# Redesigning a minibinder against a HAD-superfamily hydrolase

The target is a HAD-superfamily hydrolase (subfamily IA, variant 1) from Eubacteriales.

Target sequence: MDNVKWLFWDIGGTLVNEEKCYIKRITDTVSRQREKQKKYSYDDIYQAMVQASVEYKQPYATALKSLGIEEFEPYPRELEALYDNSIGVLERLHKIYKMGIIANQSLGTSKRLTEYGLIKYFDIILASAEEGLEKPDISFYERALQKSKCNAINAVMIGDRLDNDIYPAKRIGMKTIWIKQGFGGMQIPKSKEYEPDYTIENLDELIELLG

Starting binder: MEEISLEDFMKTPEYKELAQWAARKLLKAKGGDPAEASPLDITVEDLKNYDWTDPPDHDQNIVIAFREAAR

The two are predicted to dock like this:
Amino acid sequence: MDNVKWLFWDIGGTLVNEEKCYIKRITDTVSRQREKQKKYSYDDIYQAMVQASVEYKQPYATALKSLGIEEFEPYPRELEALYDNSIGVLERLHKIYKMGIIANQSLGTSKRLTEYGLIKYFDIILASAEEGLEKPDISFYERALQKSKCNAINAVMIGDRLDNDIYPAKRIGMKTIWIKQGFGGMQIPKSKEYEPDYTIENLDELIELLG
Amino acid sequence: MEEISLEDFMKTPEYKELAQWAARKLLKAKGGDPAEASPLDITVEDLKNYDWTDPPDHDQNIVIAFREAAR
Repeated sequence: MDNVKWLFWDIGGTLVNEEKCYIKRITDTVSRQREKQKKYSYDDIYQAMVQASVEYKQPYATALKSLGIEEFEPYPRELEALYDNSIGVLERLHKIYKMGIIANQSLGTSKRLTEYGLIKYFDIILASAEEGLEKPDISFYERALQKSKCNAINAVMIGDRLDNDIYPAKRIGMKTIWIKQGFGGMQIPKSKEYEPDYTIENLDELIELLG
Repeated sequence: MEEISLEDFMKTPEYKELAQWAARKLLKAKGGDPAEASPLDITVEDLKNYDWTDPPDHDQNIVIAFREAAR
């Protein structure tokens, strides 16, 4: 990739592995419905979440609505963990590029990045709750370019969702790398505008692309 | 388990976060610019009626807290 100066990163499903969170959340959902004498299997909920992701929708909330389940189980944030190679890849690329976060996240994002040991890699942190903007809105990406003072052609967006990470970044003229992890990795481009410039299956492939 | 009244929950940054989310979505649905949205334009009734299928998982935990406070 030529002339790249900034890397912008998603958090969930990209740097932070949410798999254990979803396993517990689905399991808890099954258990609560069974207490209400409603029989859903783990796979019923899992497949509804996959379908929601393929439709470019929020997996859990959409799945529950499609199944007629009204109560959310809590998302167990304490089960979040970095992907094995998150730190190693960030440590390598931090020496070459300036880096920023563009994430749909609740308040307290910098504290959580500190707890993961990631805060030191990022010059800019844009979280939706703190900025009052969100993905996939183009305004959120424009703010990232404004704060970085970076032209879109010199920036890369790295994320796991075609709808939230790839599409808006392409629309503003950024380069795009889609990482096929989690429910976002099961998506399929709806049109050419959703096609990433590069697709990877794990973070170590970024060293070959960018290193 | 500590429970919070709706009045007290409305004073929290968590309530403002939910209201801001709803404000952006409702303004966008009317053809407005979501960047111009204000949580101050959102009533409790708007939040009770909002279809919470779009926020991120972390904000879904706040939806749970709001529903408990509003009951």

All structures and binding changes here are computational predictions, unconfirmed by measurement.

## Trial 1: Q60S

Q60, in the binder's fourth helix, hydrogen-bonds to target R25 and Q58 and rests against F72. Under Q60S, interaction with the target is predicted to be disfavoured.

Serine still reaches R25 and F72 but loses Q58, and binder D57 gives up its salt bridge to R25. Glutamine's length probably helps organise this polar network. The starting design remains the template, the best design so far.

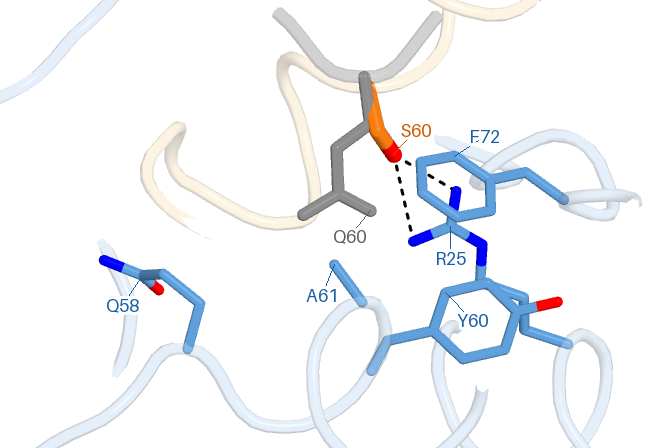
Q60S near target R25, Q58 and F72, with the old side chain gray, the new one orange and target residues blue. Only one of the repeated predictions is pictured each time, with dashes for its possible hydrogen bonds; the text goes by what most predictions agree on, which may be fewer bonds.

## Trial 2: Q20H and D59S

Binder Q20, in helix 2, grazes target G132, while D59, in helix 4, brushes target S106. In terms of binding, the pair presumably makes the binder far inferior to the template.

The variant cannot be placed reliably on the target, so contacts offer no explanation. Neither substitution is kept.

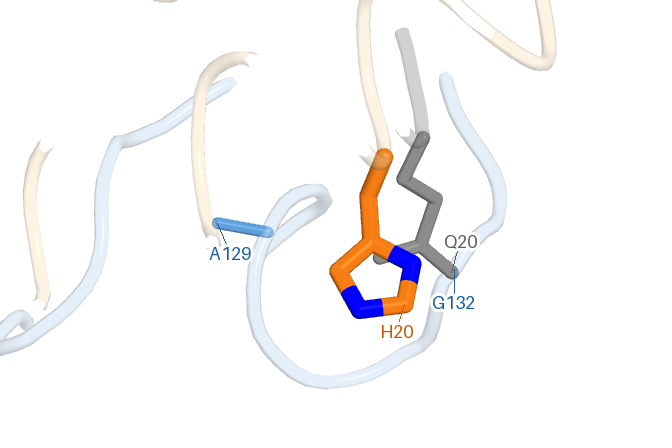
Q20H overlaid on the template's pose, beside target A129 and G132.

## Trial 3: Q20H and P55M

Q20H returns beside target G132, now with a substitution at P55, a binder loop residue that skims target Q58. Introducing both is expected to raise binding, and they enter the template.

Neither new side chain makes much contact, but binder D57 gains backbone hydrogen bonds with target R25 and Q58. Removing the rigid proline may let the loop settle, though this trial cannot separate the two substitutions.

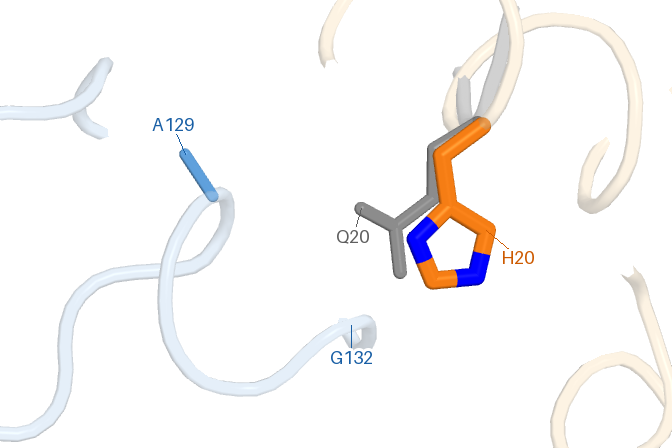
Q20H beside target A129 and G132.

## Trial 4: D54L and M55G

Binder loop residues D54 and M55 have only glancing contact with target Q58. Introduced together, D54L and M55G give a predicted affinity that is severely compromised, and the template stands.

No dependable bound structure emerges. An exposed leucine or a flexible glycine could unsettle the loop, but that is conjecture.

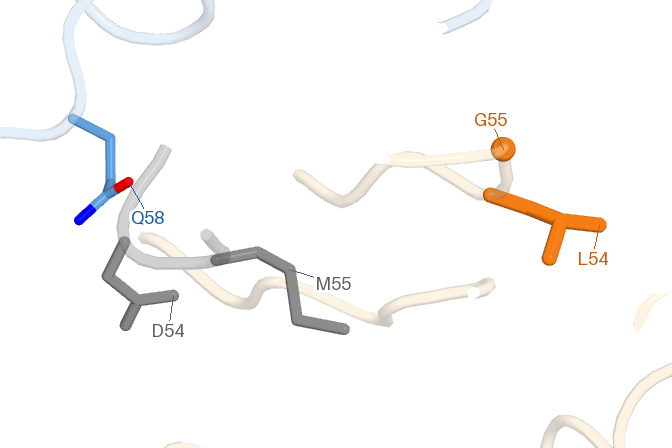
D54L and M55G overlaid on the template's pose, near target Q58.

## Trial 5: D59S

In the current template, binder D59 forms a salt bridge with target R77, touches Q105 and hydrogen-bonds to S106. So, D59S versus the template: the variant is predicted to bind tighter, and it is carried forward.

Serine sacrifices the salt bridge but still bonds to S106. Binder E17 gains a hydrogen bond to S106 too, and binder W52 regains target F72, suggesting that the smaller residue allows better seating. This variant differs from trial 2's only by P55M, so the neighbouring loop appears to matter greatly.

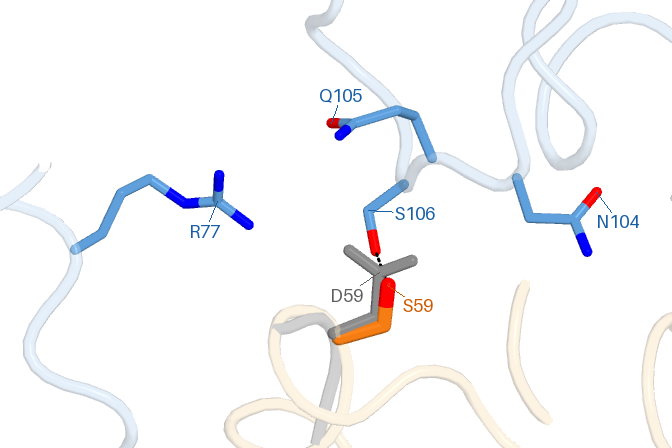
D59S among target R77, N104, Q105 and S106.

## Trial 6: D57F and I62L

In helix 4, binder D57 hydrogen-bonds to target Y22 and the backbone of Y60 and A61, while binder I62 just reaches target S106. The computed effect of these substitutions on binding is a large reduction, so both are dropped.

F57 lies against target Y75 instead, and L62 has no lasting contact. A phenyl ring cannot replace aspartate's hydrogen bonds, a plausible cause, although I62L may contribute.

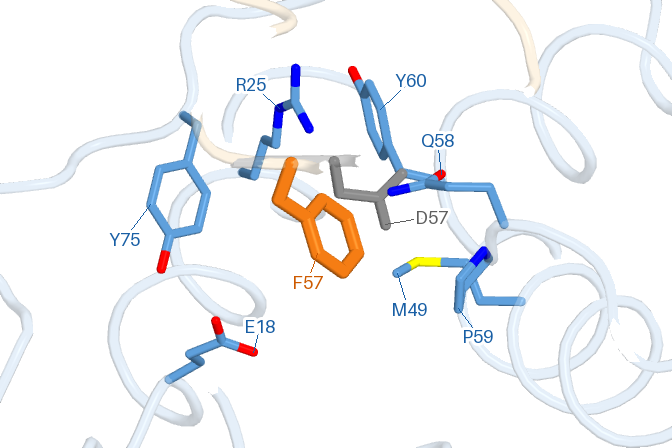
D57F with target E18, R25, Y60 and Y75.

## Trial 7: E3R and H58G

Binder E3, near the N-terminus, has no stable partner. H58, in helix 4, sits against target Y75 and Q105 and makes backbone-mediated hydrogen bonds with R77 and N104. Under this variant, the modelled interaction is disfavoured, leaving the template unchanged.

R3 finds no partner either, G58 hardly reaches the target, and binder D57 loses contacts. Losing the histidine ring is the likelier cause.

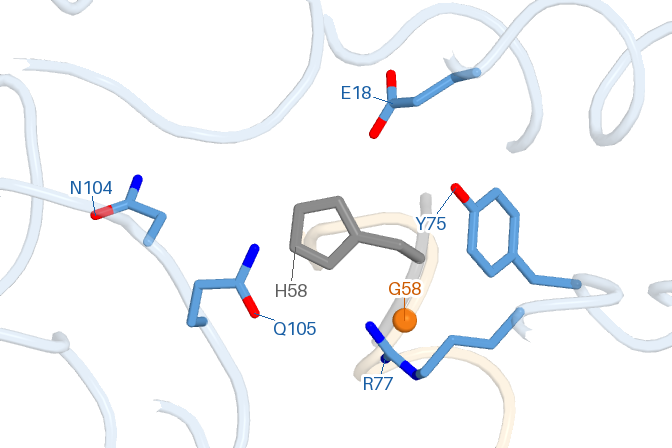
H58G with target Y75, R77, N104 and Q105.

## Trial 8: K30A

Binder K30, in helix 2, makes no persistent target contact. In terms of binding, K30A presumably leaves the binder on par with the template.

Alanine is equally uninvolved, suggesting that this side chain matters little to the interface. The template retains lysine.

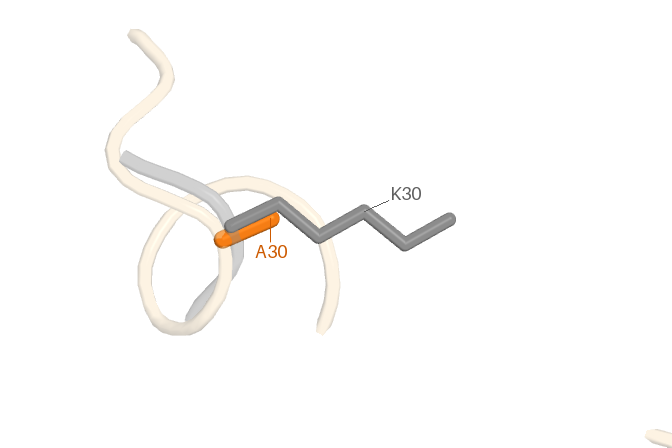
K30A, with no target residue close enough to draw.

## Trial 9: N61Q and I64V

In helix 4, binder N61 hydrogen-bonds to the backbone of target Y75, and binder I64 covers target F72 and P74. Introducing both substitutions is predicted to lower binding sharply. Neither is adopted.

Q61 keeps the hydrogen bond but leans on P74 instead of Y75, while V64 retains only F72. Even conservative changes in length seem able to spoil the fit here.

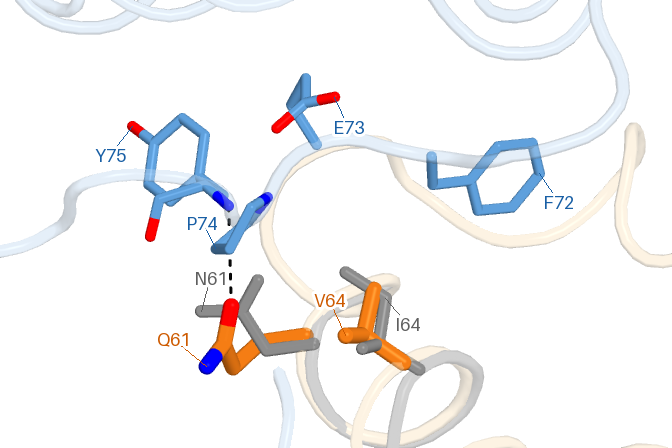
N61Q and I64V along target F72, E73, P74 and Y75.

## Trial 10: W21F and L40D

Binder W21, in helix 2, rests on target E134, while binder loop residue L40 has no regular contact. Introduced together, W21F and L40D give an improved predicted affinity and join the template.

F21 only grazes E134 and D40 finds no partner, so the contacts do not explain the gain. Either substitution could be responsible.

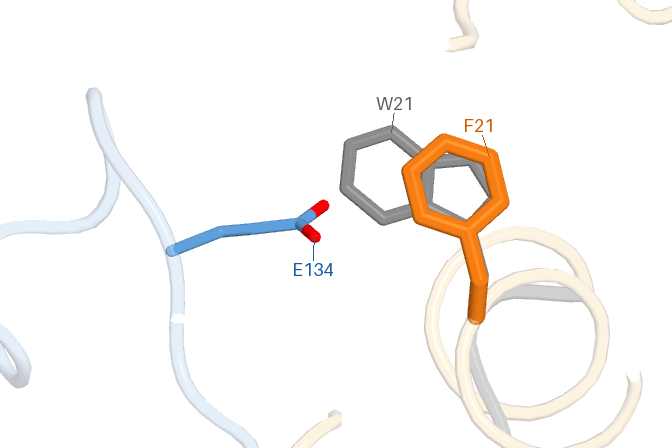
W21F beside target E134.

## Trial 11: K25Q and I62L

Binder K25, in helix 2, forms a salt bridge with target E134, and binder I62 brushes target S106. So, this variant versus the template: they are expected to bind about the same, and the template stays.

Q25 hydrogen-bonds to E134 while binder K28 picks up a salt bridge to it, probably compensating. L62 remains peripheral, and its apparent tolerance points toward D57F as the problem in trial 6.

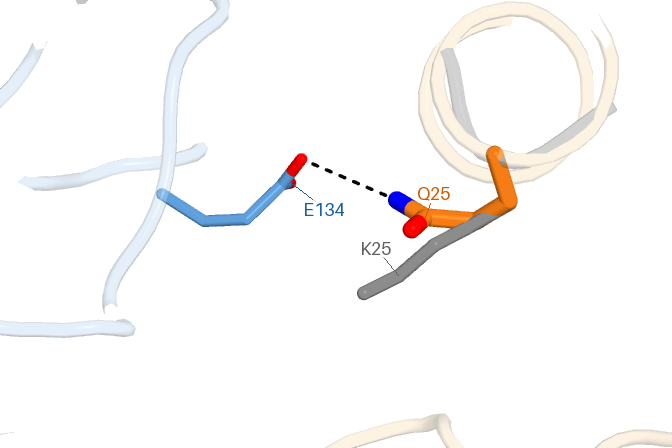
K25Q beside target E134.

## Trial 12: V63T and I64V

Binder V63 and I64, in helix 4, both contact target F72, with I64 also reaching P74. The predicted effect on binding is a reduction, and the pair is set aside.

The more polar T63 loses its hold on F72, and V64 again misses P74. Reduced hydrophobic coverage is the likely cost. I64V also appears in trial 9, but neither trial isolates it.

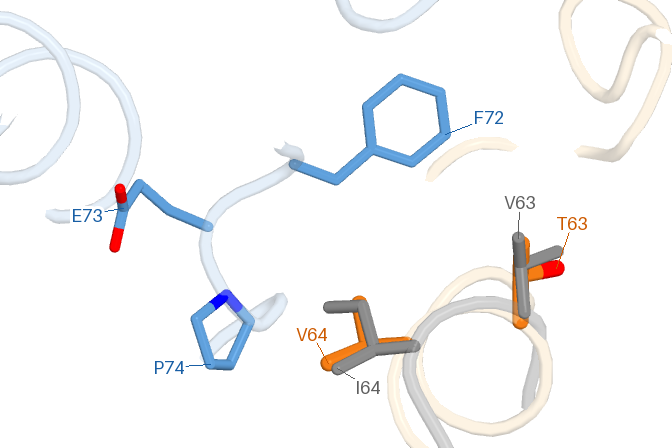
V63T and I64V beside target F72, E73 and P74.

## Trial 13: D57W and S59H

Binder D57 hydrogen-bonds with target Y22, R25 and Y60, and binder S59 with target S106. Under this variant, interaction is expected to be disfavoured, so the template is retained.

W57 spreads across target Y22, M49, Y60, Y75 and F183, and H59 meets Q105 and S106. Both positions lose their hydrogen bonds, however, and the added packing apparently cannot make up for them.

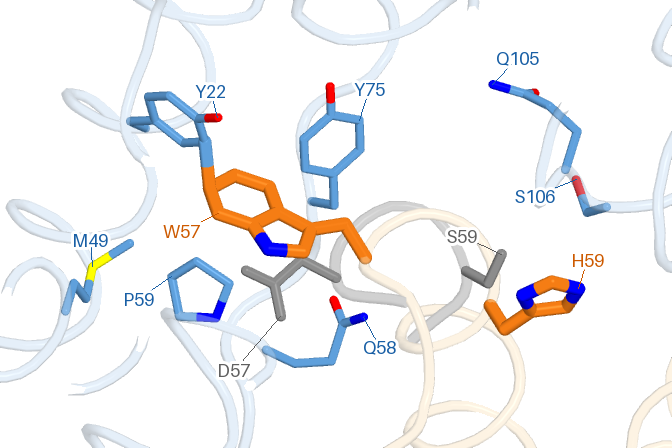
D57W and S59H with target Y22, M49, Y75, Q105 and S106.

## Trial 14: M55H

Binder loop residue M55 lightly touches target Q58. Introducing M55H is predicted to leave binding intact, and methionine stays.

Histidine is just as peripheral, and the extra contacts made by binder D57 bring no clear benefit. Perhaps avoiding proline matters more here than having methionine.

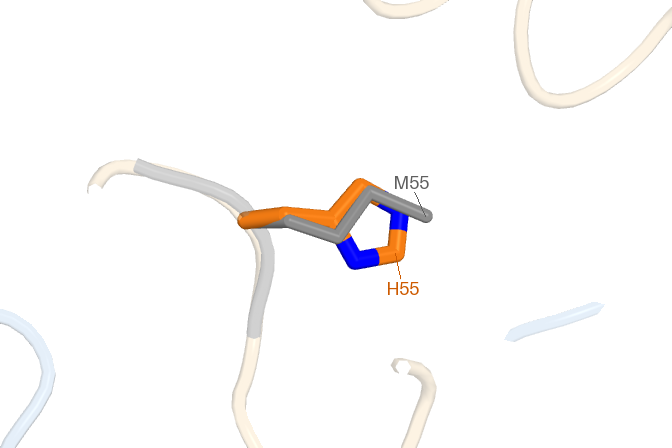
M55H, with no target residue close enough to draw.

## Trial 15: K28Y and D57Y

Binder K28, in helix 2, forms a salt bridge with target D137, while binder D57 bonds with target Y22, R25 and Y60. Introduced together, the tyrosines give a modelled affinity that is severely compromised, and neither is kept.

Y28 has no stable contact. Y57 shifts to target E18 and Y75, hydrogen-bonding to E18, while binder E17 and S59 lose their bonds to target S106. The missing salt bridge and the disrupted polar network may both contribute.

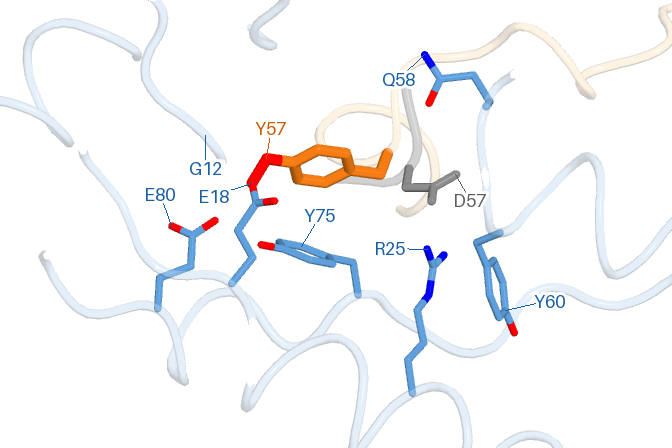
D57Y with target E18, R25, Y60 and Y75.

## What this target wants from a binder

The best design comes from trial 10 and carries Q20H, W21F, L40D, P55M and D59S. It is predicted to bind far better than the start, with a confidently modelled interface.

Final binder: MEEISLEDFMKTPEYKELAHFAARKLLKAKGGDPAEASPDDITVEDLKNYDWTDMPDHSQNIVIAFREAAR

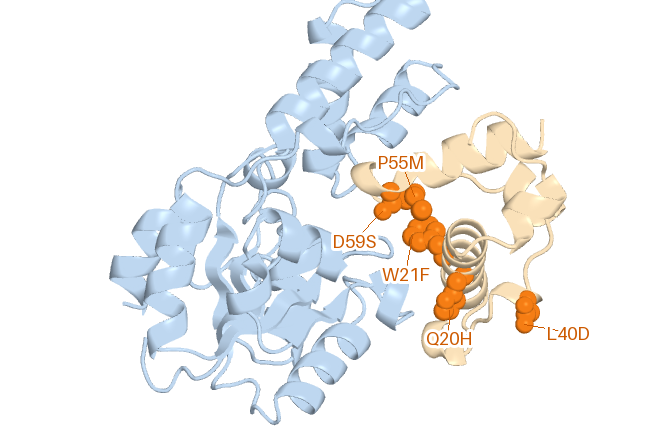
The final complex, with the target pale blue, the binder pale orange and side chains that differ from the start as orange spheres.

The predictions favour a closely fitted polar stretch in binder helix 4: aspartate at 57 for target Y22 and the Y60 backbone, histidine at 58 against Y75 and Q105, a small serine at 59 for S106, glutamine at 60 for R25, and asparagine at 61 for the Y75 backbone. Beside it, they favour hydrophobic V63 and I64 over the target's F72 and P74 patch.

Binder helix 2 adds E17 at target S106 and L107, and positive R24, K25 and K28 opposite target E134 and D137, with glutamine apparently tolerated at 25. In the binder's loop, D51, W52 and T53 meet target K65, F72 and A61. Methionine or histidine suits position 55, and serine at 59 is favoured only in designs without proline there.

The predictions argue against aromatics at binder position 57, shortening Q60, glycine at 55 or 58, and smaller or more polar residues at 63 and 64. Apart from Q60S, these warnings come from paired substitutions, so the blame on any single position remains an inference.